A glutamate on a loop is the one charged residue in an otherwise largely hydrophobic patch of the target, an IrrE N-terminal-like domain-containing protein from Bacillota. The binder is a nanobody, numbered sequentially rather than by an antibody scheme. All structures and binding outcomes here are computed, and none has been measured.

Target: MGDDIPKIVNRLIKKHGTNNPFDLCKCLGYTVLFCELPDCTNGFYQYVIRNNIIYINNDRSEREQHIICGHELGHGILHKKTNSIYLDTRTFFKTSTFETEADRFSAELLIREDVKNFEGLCIHRIAKILNVPERFVELKYQ

Starting nanobody: DVQLQASGGGSVQAGGSLRLSCVASQNLEDIPLVGWYRQVPGSQRERVALIFFGKAYYAGSVEGRFTISRDNAKNSIYLQMNNLKPEDSAVYYCRALLFGEYWGQGTQVTVSS

Each variant is built on and compared with the template, the best design so far.

## Variant 1

Do Tyr57Phe, Arg95Lys, Leu98Ile and Phe99Val make a better binder?

Result: No, a worse one is predicted. In the template, Tyr57 rests on target Pro38, Arg95 pairs with target Glu36, Leu98 grazes target Tyr55, and Phe99 covers the patch around target Val48. The variant has no reliable placement, so no swap can be singled out.

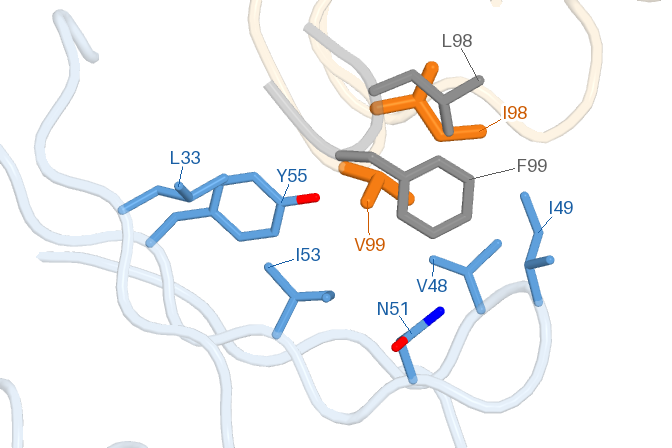
Phe99Val and Leu98Ile near target Val48, Ile53 and Tyr55, with old side chains gray, new ones orange and target residues blue. The close-ups each come from a single predicted structure, whose polar contacts are dashed; a bond that most other predictions lack is treated as absent in the text.

## Variant 2

Do Leu50Phe and Phe99Val cost any binding?

Result: Yes, much predicted binding is lost. Leu50 only brushes target Glu36 and Pro38, while Phe99 lies against target Val48, Ile49, Asn51 and Ile53. Valine may fit that patch poorly, but the modelled complex is too uncertain to tell.

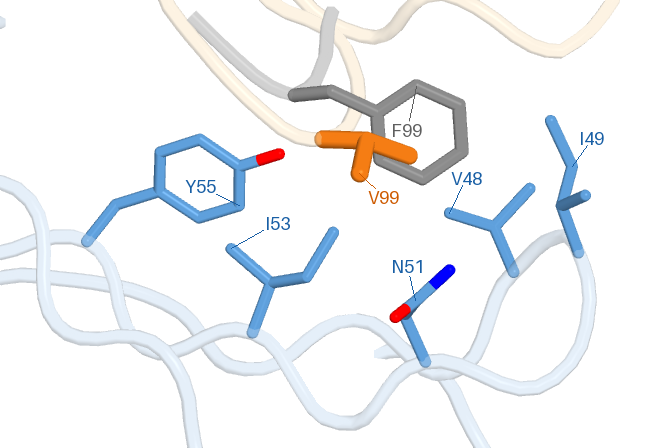
Phe99Val beside target Val48, Ile49 and Ile53.

## Variant 3

Would Phe52Trp, Tyr57Ala, Arg95Lys and Phe99Tyr help or hurt?

Result: Neither, by prediction. Ala57 leaves target Pro38, and Lys95 gives up the salt bridge to target Glu36. New hydrogen bonds may compensate: Trp52 to target Thr41, and Tyr99 to the backbone of target Val48.

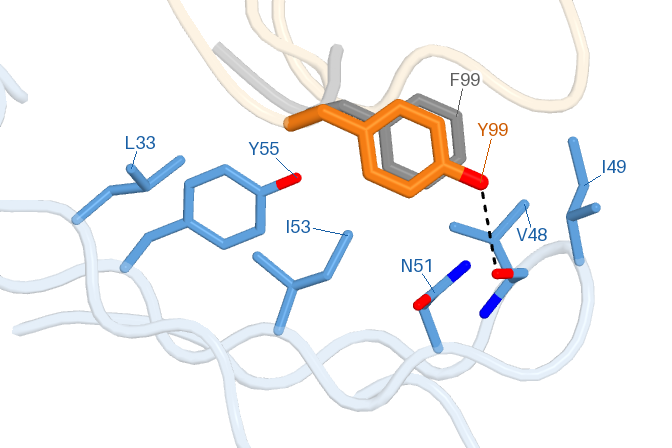
Phe99Tyr beside target Val48, Asn51 and Ile53.

## Variant 4

Should I expect Phe53Glu and Leu97Ile to boost binding?

Result: No, expect a decline. Both original CDR residues contact target Phe44, and Phe53 also meets target Ile85. A negative charge or altered branching might disturb this greasy cluster, though the variant yields no trustworthy structure to check.

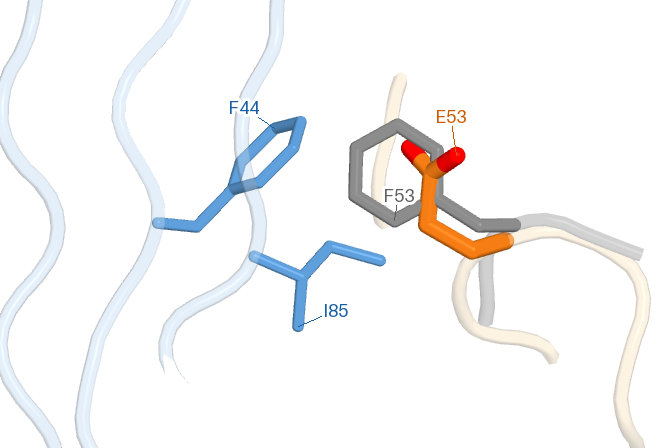
Phe53Glu near target Phe44 and Ile85.

## Variant 5

Is binding preserved with Tyr57Leu and Arg95Gln?

Result: No, predicted binding is greatly reduced, and the docking becomes uncertain. Leucine removes the ring against target Pro38, and neutral glutamine cannot form a salt bridge with target Glu36. Variant 3 tolerates losing both contacts, so these losses are an incomplete explanation.

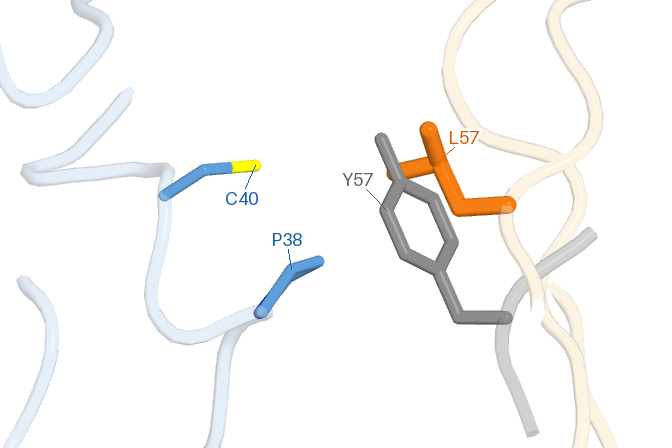
Tyr57Leu near target Pro38 and Cys40.

## Variant 6

If Leu97Val and Phe99Ile were made, would binding suffer?

Result: Yes, it is predicted to suffer. Leu97 nestles against target Cys35, Phe44 and Tyr55, and Phe99 against the Val48 patch. Both replacements branch close to the backbone, which may suit CDR3 poorly, but no dependable arrangement emerges.

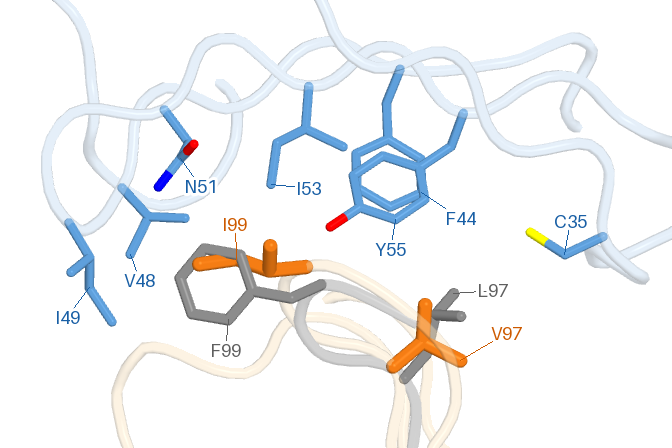
Phe99Ile and Leu97Val near target Cys35, Phe44, Val48 and Tyr55.

## Variant 7

Does Phe99Gly make a better binder?

Result: Yes, it is predicted to. The ring's contacts around target Val48 vanish, and the backbone of Gly99 hydrogen-bonds to target Tyr55 instead. Glycine's small size and flexibility probably let CDR3 settle closer. This becomes the template.

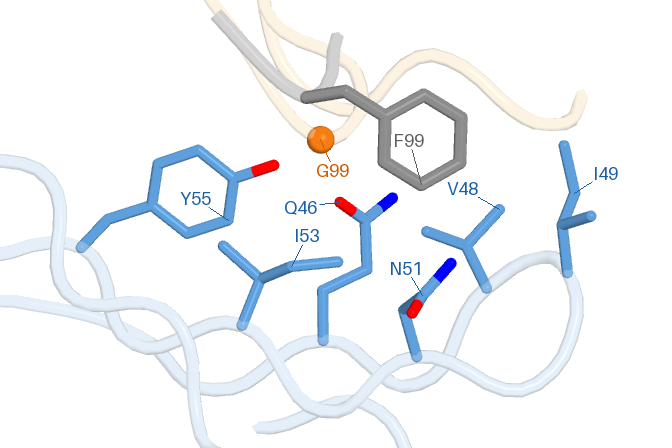
Phe99Gly near target Val48, Ile53 and Tyr55.

## Variant 8

Do Phe52Leu and Gly100Ala cost any binding?

Result: No, predicted binding gains. Leu52 in CDR2 keeps target Pro38, Thr41 and Phe44 but releases Ile85, while neighbouring Phe53 picks up target Asn83. Ala100 just skims target Leu33. Leucine may fit more snugly, though the two swaps are not separated. Both enter the template.

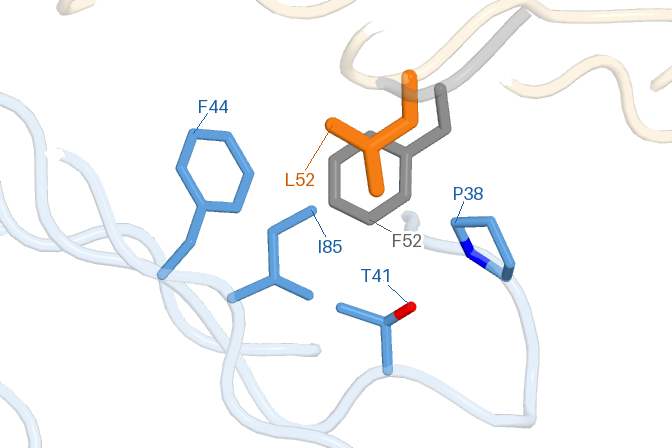
Phe52Leu among target Pro38, Thr41, Phe44 and Ile85.

## Variant 9

Would Phe53Met help or hurt?

Result: Neither, really, in the prediction. Methionine keeps target Phe44 and Ile85 and drops Asn83, suggesting that a ring is optional here. The template keeps Phe53.

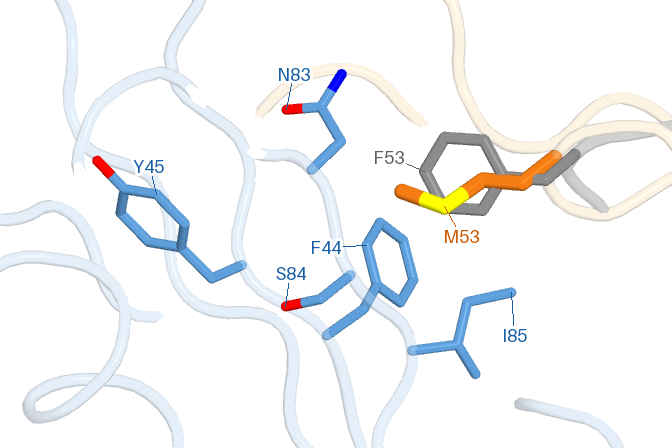
Phe53Met beside target Phe44, Asn83 and Ile85.

## Variant 10

Should I expect Pro32Leu, Leu50Phe, Tyr57Ile and Leu98Ile to boost binding?

Result: No, expect a decline. Leu32 adds target Asn83, Phe50 stays on target Pro38, and Ile98 remains peripheral. Ile57 loosens tyrosine's hold on target Pro38 and Cys40, which may contribute, but the cause is unresolved.

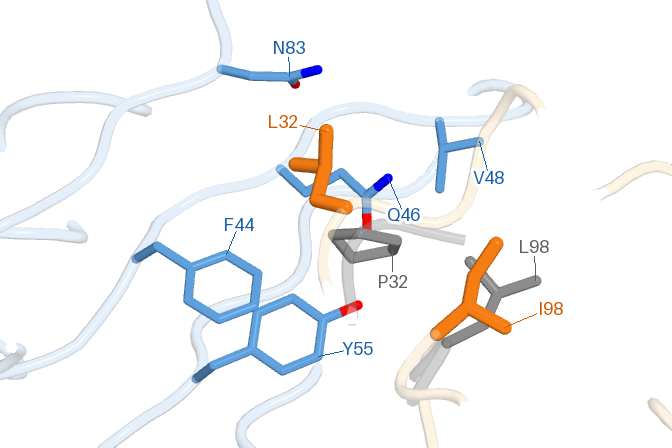
Pro32Leu and Leu98Ile near target Phe44, Gln46, Tyr55 and Asn83.

## Variant 11

Is binding preserved with Leu28Ile?

Result: Yes, predicted binding is essentially preserved. Neither side chain at this CDR1 position makes lasting contact with the target. Leu28 stays.

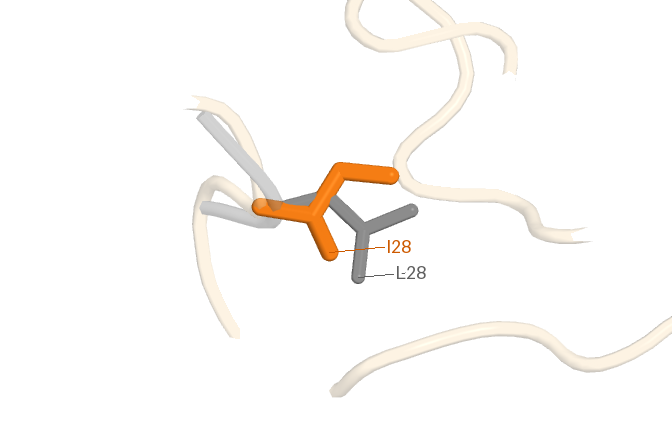
Leu28Ile, with no target residue close enough to draw.

## Variant 12

If Asp30Thr, Pro32Tyr, Phe53Trp and Arg95Lys were made, would binding suffer?

Result: No, it is predicted to hold steady. Thr30 keeps the backbone hydrogen bond to target Gln46, Tyr32 gains a hydrogen bond to target Asn83, and Trp53 reaches target Ser84. These gains may offset Lys95 losing arginine's grip on target Glu36. The template stands.

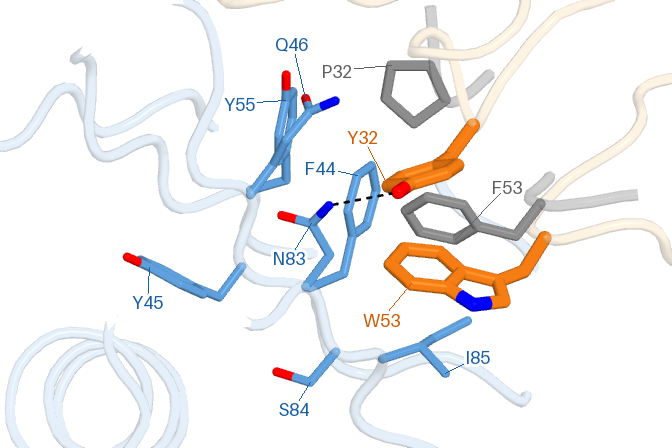
Phe53Trp and Pro32Tyr near target Phe44, Gln46, Asn83 and Ser84.

## Variant 13

Do Asp30Leu, Phe53Arg, Lys55Arg and Tyr57His make a better binder?

Result: Yes, by prediction. Leu30 keeps the backbone bond to target Gln46 and offers target Val48 a hydrophobic partner in place of a charge. Arg53 trades close packing for glancing contact with target Phe44, Tyr45 and Phe92. His57 keeps target Pro38 but loses Cys40, and Arg55 stays clear. The contacts do not readily explain the gain. All four swaps join the template.

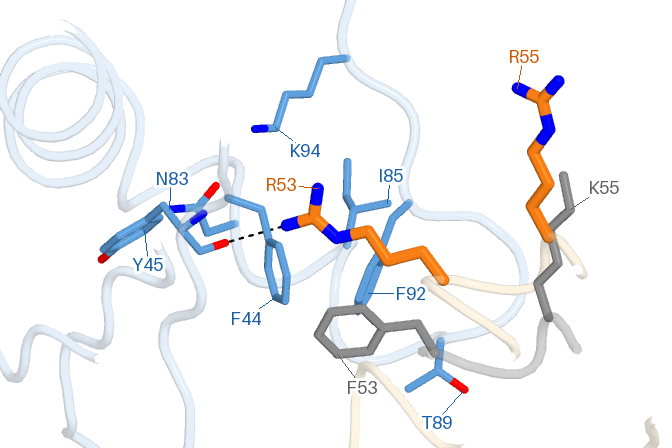
Phe53Arg and Lys55Arg near target Phe44, Tyr45 and Phe92.

## Variant 14

Do Leu28Met, Leu30Tyr, Leu52Thr and Ala100Met cost any binding?

Result: Yes, the predicted loss is large. Tyr30 adds target Ile49, and the methionines make little or no contact. Small, polar Thr52 leaves target Thr41 and Phe44 and hardly reaches Pro38, while Arg95 loses its salt bridge to target Glu36. These losses probably outweigh new contacts elsewhere, including a salt bridge from binder Arg47 to target Asp39.

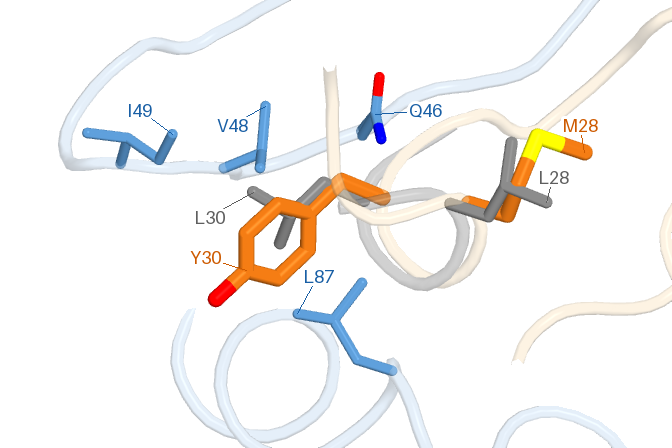
Leu30Tyr and Leu28Met, with target Gln46, Val48 and Ile49.

## Variant 15

Would Leu30Phe help or hurt?

Result: Neither is predicted. The backbone bond to target Gln46 survives and the ring adds target Ile49, while framework Tyr37 stops packing against target Glu36. Extra bulk seems to buy nothing, and Leu30 stays.

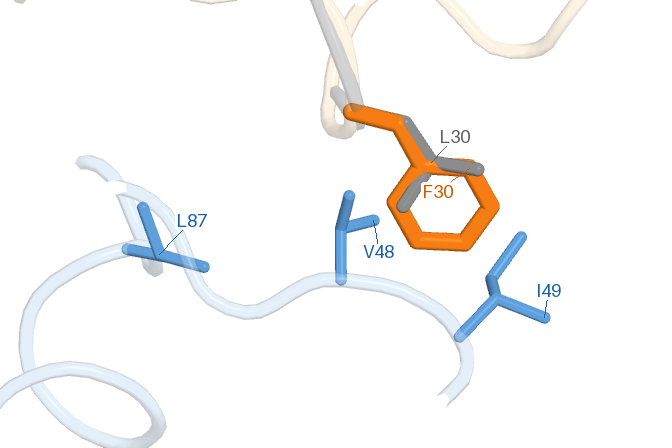
Leu30Phe beside target Val48 and Ile49.

## Variant 16

Should I expect Leu97Tyr to boost binding?

Result: No, expect a decline. Tyrosine keeps target Cys35 but exchanges target Tyr55 for Leu33. Target Glu36 loses its salt bridge with Arg47, along with packing and a backbone hydrogen bond from Arg95. The larger ring probably nudges this network apart.

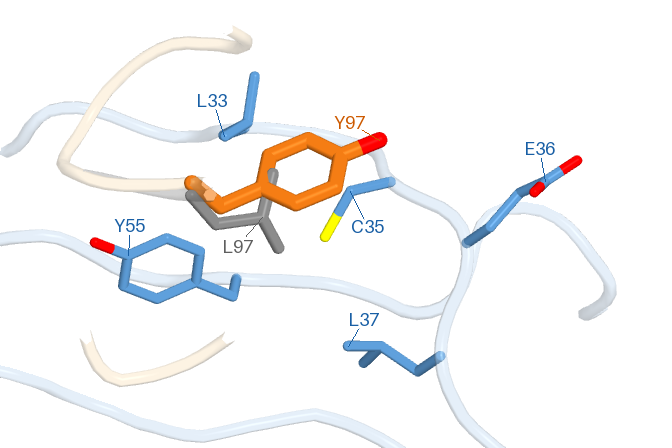
Leu97Tyr near target Leu33, Cys35, Glu36 and Tyr55.

## Variant 17

Is binding preserved with Arg53Ser and Gly99Ser?

Result: No, predicted binding is reduced. Ser53 contacts target Ile85 instead of the aromatics that arginine grazes. Ser99 keeps the backbone bond to target Tyr55, but Arg95 no longer packs against target Glu36. Either swap could be responsible.

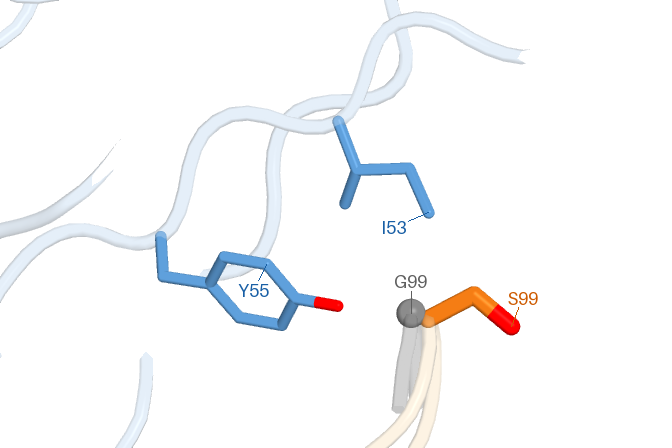
Gly99Ser near target Ile53 and Tyr55.

## What does this target want?

The best design is variant 13, which carries Asp30Leu, Phe52Leu, Phe53Arg, Lys55Arg, Tyr57His, Phe99Gly and Gly100Ala. It is predicted to bind far better than the start, with a confidently modelled interface.

Final nanobody: DVQLQASGGGSVQAGGSLRLSCVASQNLELIPLVGWYRQVPGSQRERVALILRGRAHYAGSVEGRFTISRDNAKNSIYLQMNNLKPEDSAVYYCRALLGAEYWGQGTQVTVSS

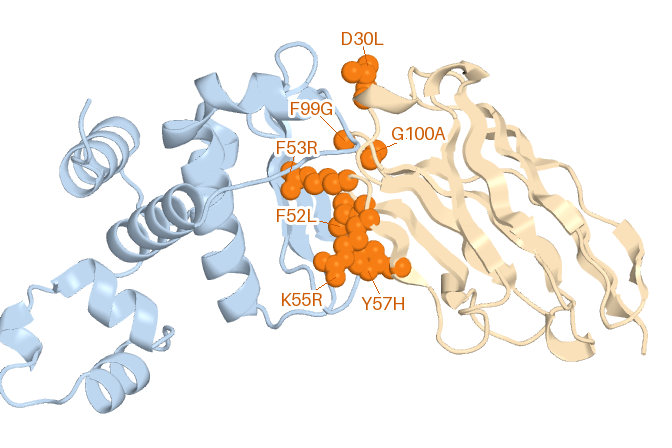
The final complex, with the target pale blue, the binder pale orange and changed side chains as orange spheres.

The predictions favor surrounding target Glu36 with binder Tyr37, Arg47 and Arg95, which supply hydrogen bonds and salt bridges. Lysine at 95 holds level only in variants that add contacts elsewhere.

Around target Pro38, they favor Leu50, Leu52 and His57, with Leu52 also reaching Thr41 and Phe44. Binder Pro32 covers target Phe44 and Gln46, and Leu97 fits against target Cys35 and Tyr55. Glycine is favored at 99, where its backbone bonds to target Tyr55. Position 30 bonds to target Gln46 through its backbone and accepts varied side chains.

The predictions argue against tyrosine at 97. More tentatively, since these swaps come only in combinations, they argue against valine or isoleucine at 97 or 99, threonine at 52, glutamate at 53 and glutamine at 95. Added bulk at 30 brings no predicted gain.